The target is an ArsR-type helix-turn-helix domain protein from Spirochaetales. The binder, a nanobody, is modelled against a largely helical site bordered by a strand and loops.

Target sequence: MEIDFAKGSLILKAIADPTRICIVHILSCDEMCVCDLQEYFKLTQPTLSHHLGQLKAVGVVTSRREGKWMYYSINRDVVKFLTGFLDSVFLPGSECLCRTLETFGTGKETSC

Starting nanobody: EVQLVESGGGLVQAGGSLRLSCVASGITLADNMNAWYRQPPGNERDWVATIDDGATIYADSVKGRFTVSRDNAKNTLYLQMNSLEPEDTATYYCWDSKDDIWGQGTLVTVSS

This is the structural model for those sequences.
Amino acid sequence: MEIDFAKGSLILKAIADPTRICIVHILSCDEMCVCDLQEYFKLTQPTLSHHLGQLKAVGVVTSRREGKWMYYSINRDVVKFLTGFLDSVFLPGSECLCRTLETFGTGKETSC
Amino acid sequence: EVQLVESGGGLVQAGGSLRLSCVASGITLADNMNAWYRQPPGNERDWVATIDDGATIYADSVKGRFTVSRDNAKNTLYLQMNSLEPEDTATYYCWDSKDDIWGQGTLVTVSS
Repeated sequence: MEIDFAKGSLILKAIADPTRICIVHILSCDEMCVCDLQEYFKLTQPTLSHHLGQLKAVGVVTSRREGKWMYYSINRDVVKFLTGFLDSVFLPGSECLCRTLETFGTGKETSC
Repeated sequence: EVQLVESGGGLVQAGGSLRLSCVASGITLADNMNAWYRQPPGNERDWVATIDDGATIYADSVKGRFTVSRDNAKNTLYLQMNSLEPEDTATYYCWDSKDDIWGQGTLVTVSS
């Protein structure tokens, strides 16, 4: 039930870029090597690989080697976490953080 | 000259602990996202853990056992590894998101 604000924030920061969110969208359809991904962007291969590295560093994408080629794909478990995280942040139901802060005498820290 | 230098690897028995360090020069780790990766013998380099602005995220295989941290005053990234398993045997690499800078790695061997 507890919202992992730190993890959710880190993943969101990694995809909060027009190029990276488009990469995530494309890879949600099919896994690809960098050269195939490059056909969708006006970017150099090193620049595109840098964006992929940022996404990999938060687990949003994974990679595998097949022969001499490195293929990237979406990590479905992280995607499920992120959608659940957003639901919890925007649609918390009856267990909203603001209602727990009104609990008298708890002494609990109120920050995220 | 930008450099990342890992240290702290070695031979340890299963169930043991190790603390890895990565000292940066020519770059300020706190300005960027930092991560640990590992490459098991004969396998591809896999993501382990990431830290950015105090937020951390872990690969499922190490969650609860490994802790990434950063000492900004020493410009050093750490990986505390507890409850080590033979599957954790790998060369561990430090990474900084600026221009995809990598260290040379430090070997961790976990024996049963």

Initially, the binder's CDR2 lies against target Lys7, Leu10 and Lys13, while binder Met33, Trp47, Thr50 and Trp95 surround target Ala57. Numbering is sequential along each chain, not an antibody scheme. All structures and binding effects here are computed, not measured. Each mutant is made from, and compared with, the best design so far, called the parent.

What do S97H and D99Q do together in CDR3?

Prediction: The mutant greatly underperforms in silico. Binder Ser97 and Asp99 only graze target His50, with Ser97 also near target Gln54. The mutant cannot be placed reliably, a result such light contacts do not explain.

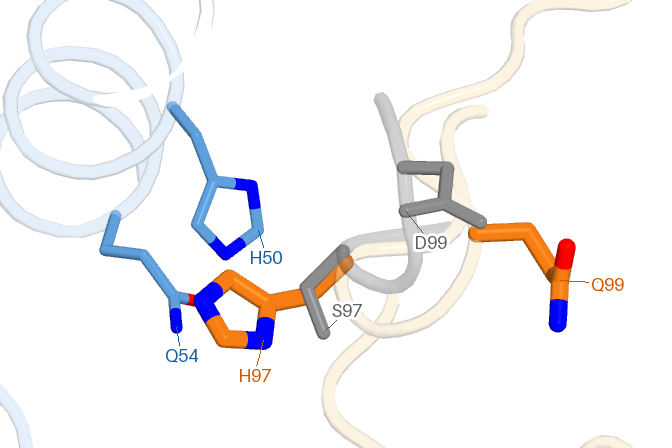
S97H and D99Q on the parent's pose near target His50 and Gln54, with old side chains gray, new ones orange and target residues blue. Here and below, any dashes link polar atoms that lie close in one sampled model; the text goes by what most predictions agree on, which may be fewer bonds.

How does I57V in CDR2 fare alongside S97Y?

Prediction: Predicted binding is much weaker. Binder Ile57 rests against target Lys7, Leu10, Ile11 and Val58, and the mutant has no dependable binding mode. Valine may underfill this patch, or tyrosine may crowd the CDR3 side.

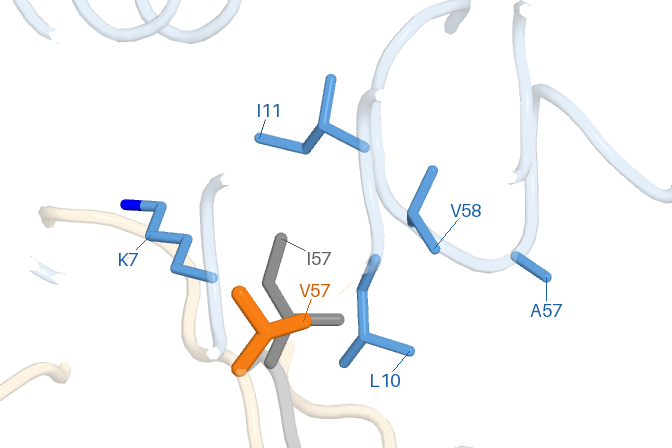
I57V beside target Lys7, Leu10, Ile11 and Val58.

What follows from T28I in CDR1 with D99K?

Prediction: The pair is predicted to be tolerated, and the parent stays. Binder position 28 has no lasting target contact either way, and Lys99 gives up only a faint touch on target His50. Both positions seem peripheral.

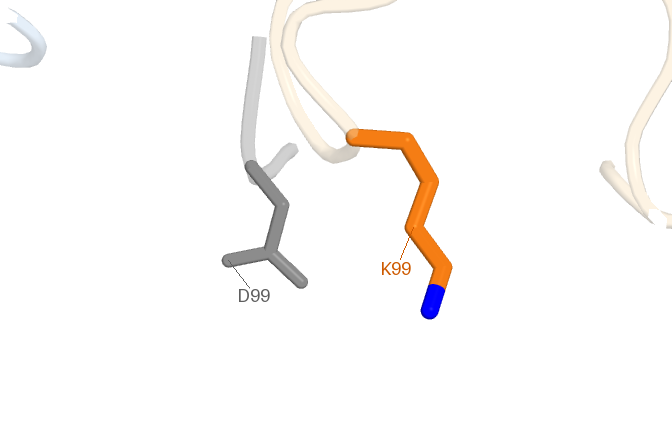
D99K, with no target residue close enough to draw.

What if D52E and D100E lengthen two acidic side chains?

Prediction: Predicted binding is about unchanged, and neither is kept. In CDR2, Glu52 still meets target Leu10 but loses aspartate's salt bridge to target Lys13, suggesting that bridge is dispensable. In CDR3, Glu100 stays against target His50. Binder Met33 moves from target Ala57 to Val58.

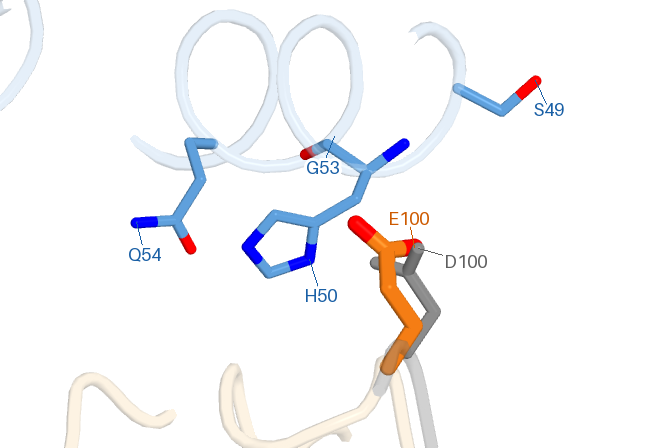
D100E near target Ser49, His50, Gly53 and Gln54.

What does I57M do alone?

Prediction: It underperforms in silico. No reliable arrangement replaces isoleucine's fit between target Leu10 and Val58. Methionine is also hydrophobic, so side-chain shape probably matters here.

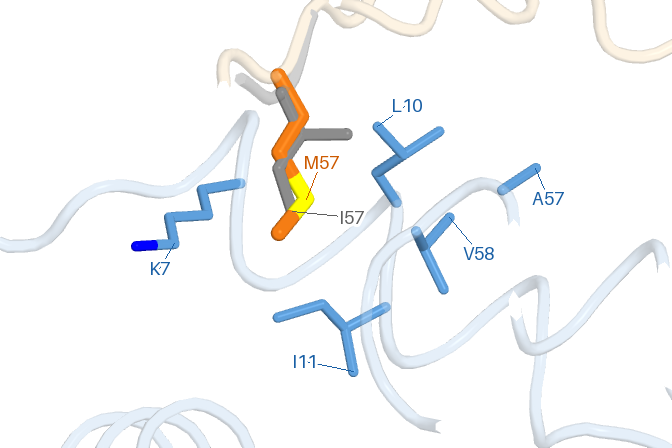
I57M beside target Lys7, Leu10, Ile11 and Val58.

How does the binder respond to T50V in CDR2?

Prediction: The substitution is predicted to be severely damaging. Binder Thr50 touches target Ala57 and hydrogen-bonds to its backbone. Valine has nearly the same shape but no hydroxyl, so losing that bond probably explains why no convincing complex emerges.

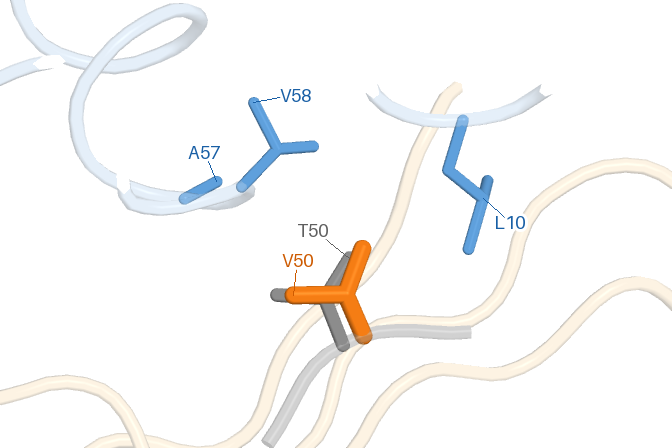
T50V near target Leu10, Ala57 and Val58.

What comes of the neighbouring CDR2 substitutions T56W and I57L?

Prediction: Predicted binding is weaker. Binder Thr56 only brushes target Leu10, whereas Ile57 covers the hydrophobic patch there. The mutant's placement is uncertain, which could reflect tryptophan's bulk, leucine's different branching, or both.

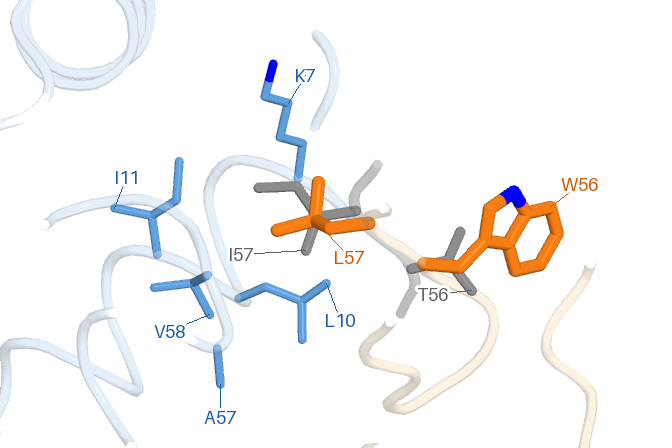
T56W and I57L beside target Lys7, Leu10, Ile11 and Val58.

What is the effect of T50I?

Prediction: The mutant underperforms by a wide margin in silico. Isoleucine keeps threonine's branching but cannot make its hydrogen bond to target Ala57, and the binder finds no settled position. Extra hydrophobic surface apparently does not compensate.

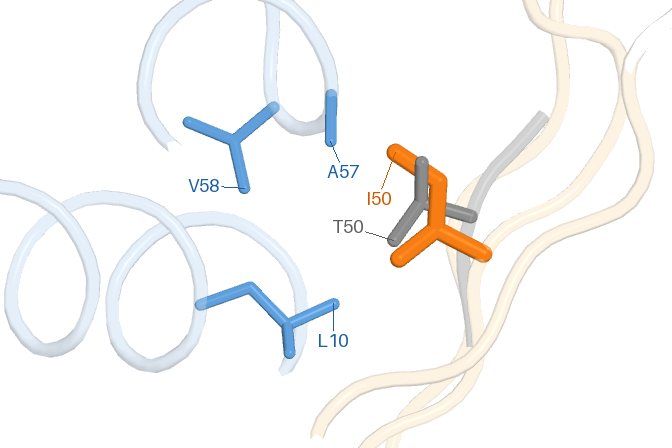
T50I near target Leu10, Ala57 and Val58.

How does T50P compare with the parent?

Prediction: Predicted binding is far weaker, with no trustworthy pose. Like valine and isoleucine, proline lacks a hydroxyl for the backbone of target Ala57. It may also distort the binder's own backbone.

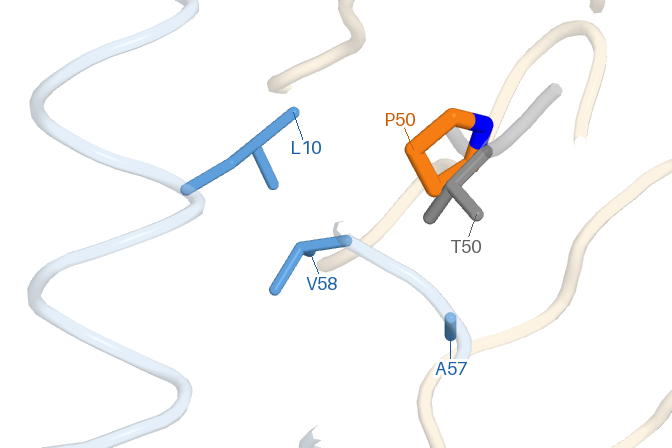
T50P near target Leu10, Ala57 and Val58.

What happens when M33L in CDR1 accompanies D52I?

Prediction: The pair is predicted to be highly damaging. In the parent, Met33 touches target Ala57, while Asp52 meets target Leu10 and Lys13. The mutant cannot be docked with confidence, and either new branched side chain might fit poorly.

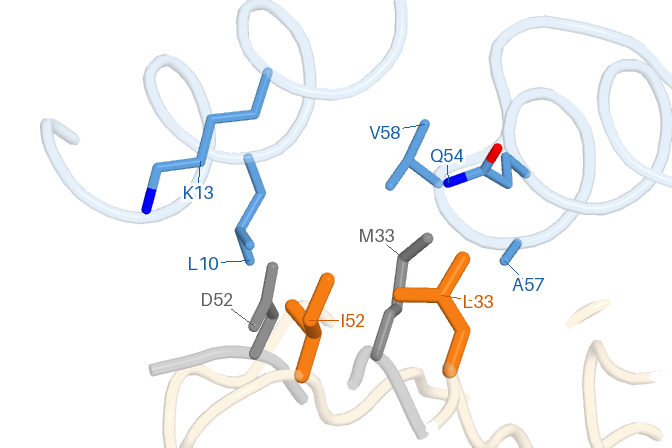
M33L and D52I near target Leu10, Lys13 and Ala57.

What does W95Y do in CDR3?

Prediction: It outperforms the parent in silico and is carried forward. Where binder Trp95 lies against target Ala57, Tyr95 also reaches target Lys56 and hydrogen-bonds to the backbone of target Gly53. The binder shifts, perhaps because the ring is smaller. Its Tyr37 gains a hydrogen bond to the backbone of target Lys56, while its Trp47 trades target Ala57 for Lys7.

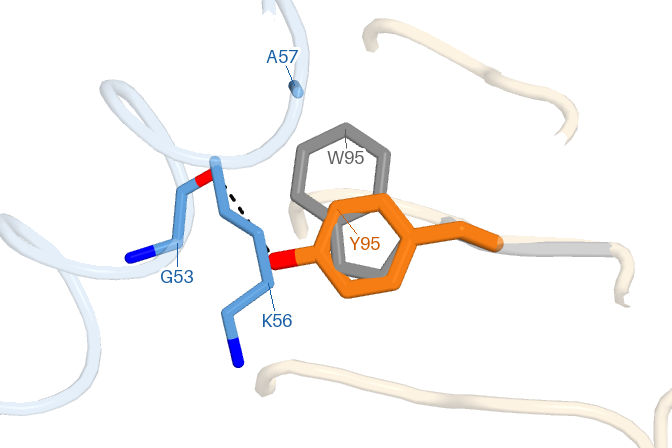
W95Y near target Gly53, Lys56 and Ala57, with the old binder laid onto the new pose.

How do D52G and Y95F fare together?

Prediction: Predicted binding is stronger, and this mutant becomes the parent. Binder Phe95 loses the bond to target Gly53 but stays against target Lys56 and Ala57, so the hydroxyl seems unnecessary. Binder Gly52 gives up the bridge to target Lys13 and most contact with target Leu10, possibly making room for binder Met33 and Asp53, which now reach that leucine. Binder Glu44 gains a salt bridge to target Arg64. Neither substitution can be credited alone.

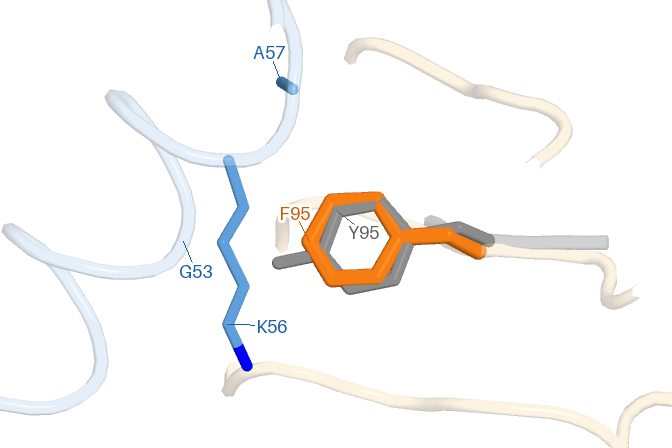
Y95F near target Gly53, Lys56 and Ala57.

What results from A30S in CDR1 with F95W?

Prediction: The mutant underperforms heavily in silico. Binder position 30 makes no steady contact before or after, so suspicion falls on Trp95, which meets target Gln54 in place of Lys56. The pose shifts, and binder Tyr37 loses its bond to target Lys56.

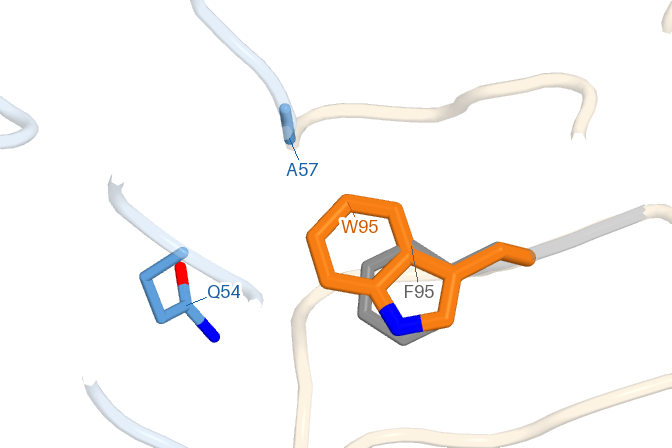
F95W near target Gln54 and Ala57, with the old binder laid onto the new pose.

What does D100W do in CDR3?

Prediction: It is predicted to be very damaging. In this parent, Asp100 forms a salt bridge with target Lys56 and a hydrogen bond with target Tyr72. Tryptophan removes the charge and adds bulk, plausibly explaining the lack of a well-defined complex.

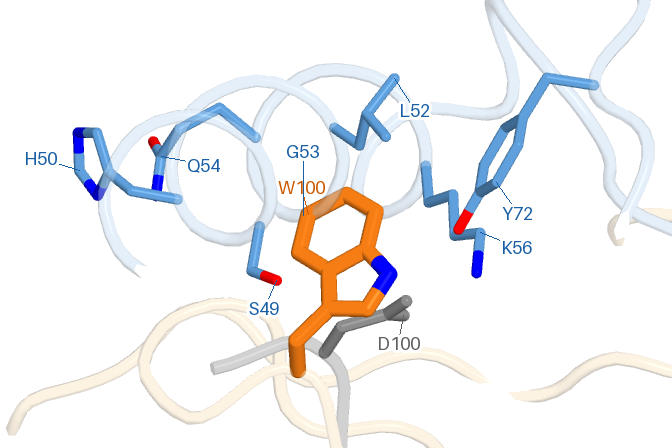
D100W on the parent's pose, near target His50, Lys56 and Tyr72.

How does CDR2 respond to G52T with Y58S?

Prediction: Predicted binding is much weaker. Binder Ser58 keeps the backbone hydrogen bond to target Lys7. Binder Thr52 presses against target Leu10, while binder Met33 and Asp53 lose that contact and Asp53 loses its bridge to target Lys13. Threonine may displace these neighbours, though removing the tyrosine could also matter.

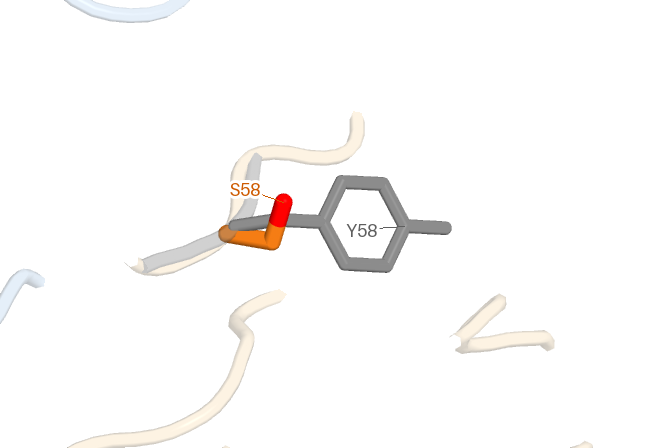
Y58S, with no target residue close enough to draw.

What is the effect of A55P in CDR2?

Prediction: It sharply underperforms in silico. Binder Ala55 only skims target Ala6 and Leu10. Proline settles against Ala6, but binder Met33 and Asp53 leave target Leu10, and the bridge to target Lys13 breaks. The rigid ring probably reshapes the loop.

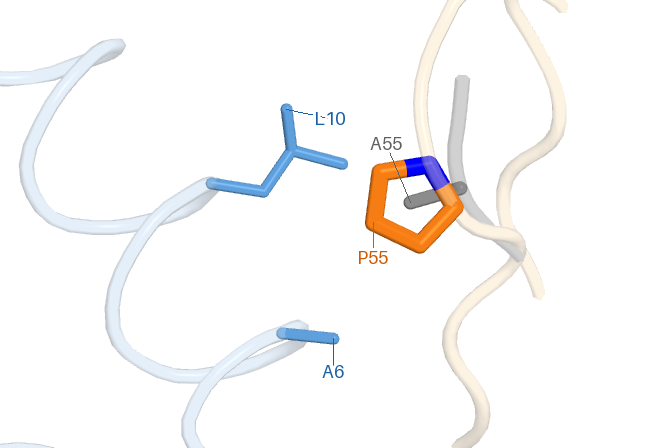
A55P beside target Ala6 and Leu10.

What happens when A55L accompanies S97E?

Prediction: The pair is predicted to be advantageous, and both are kept. Glancing contacts become fuller ones: binder Leu55 lies against target Ala6 and Leu10, and binder Glu97 against target Gln54 and Ala57. Together, the longer side chains apparently outweigh two lost contacts, binder Met33 with target Ala57 and binder Asp100 with target Tyr72.

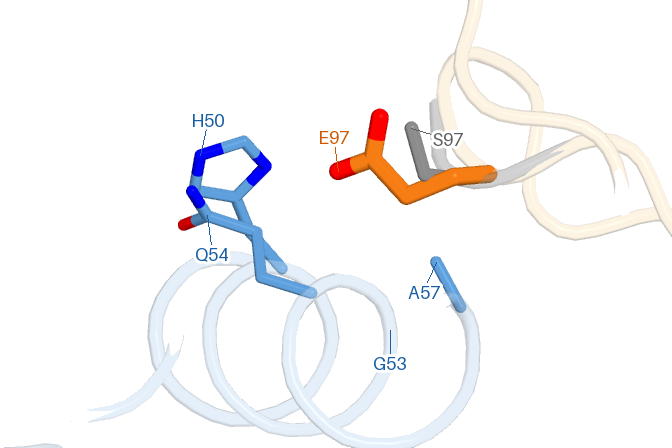
S97E near target His50, Gly53, Gln54 and Ala57.

How do F95W and D100R compare with the parent?

Prediction: Predicted binding is weaker. Binder Trp95 touches target Lys56 but loses Ala57. Binder Arg100 lies against target Ser49 and His50, without aspartate's bridge to Lys56. Either the larger ring or the reversed charge could be responsible.

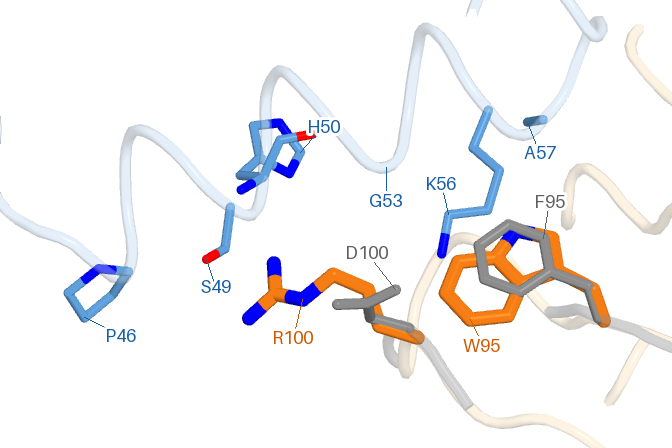
F95W and D100R near target Ser49, His50, Lys56 and Ala57.

The best design overall carries D52G, A55L, W95F and S97E. It far outperforms the starting nanobody in silico, and its interface is predicted with confidence.

Final sequence: EVQLVESGGGLVQAGGSLRLSCVASGITLADNMNAWYRQPPGNERDWVATIGDGLTIYADSVKGRFTVSRDNAKNTLYLQMNSLEPEDTATYYCFDEKDDIWGQGTLVTVSS

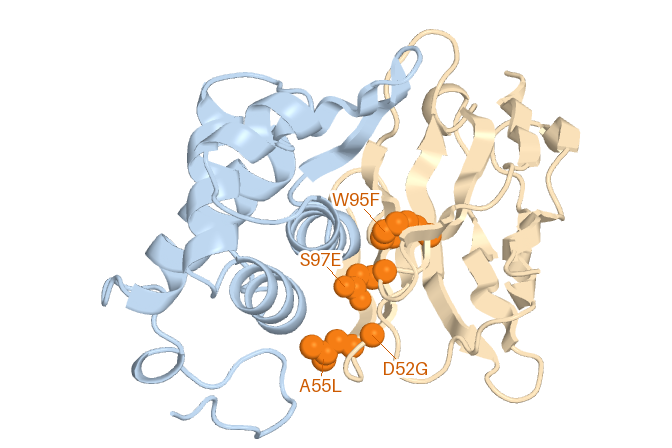
The final complex, with the target pale blue, the binder pale orange and side chains that differ from the start as orange spheres.

Around target Ala6, Leu10 and Val58, the predictions favor well-fitted hydrophobic cover from binder Met33, Trp47, Leu55 and Ile57, with glycine at position 52 perhaps leaving room. Along target Gln54 to Ala57, they favor the hydroxyl of binder Thr50, a single aromatic ring at position 95 and, tested alongside Leu55, glutamate at 97. Binder Tyr37 adds hydrogen bonds to the target backbone.

They also favor complementary charges: binder Asp53, Asp100, Glu44, Asp60 and Lys63 pair with target Lys13, Lys56, Arg64, Lys7 and Asp4, respectively.

On the binder, the predictions argue against nonpolar replacements for Thr50, proline at 55, methionine at 57, and tryptophan at 95 or 100. Less certainly, because the evidence comes from paired substitutions, they disfavor branched residues at 52, valine or leucine at 57, aromatic rings at 97 and arginine at 100.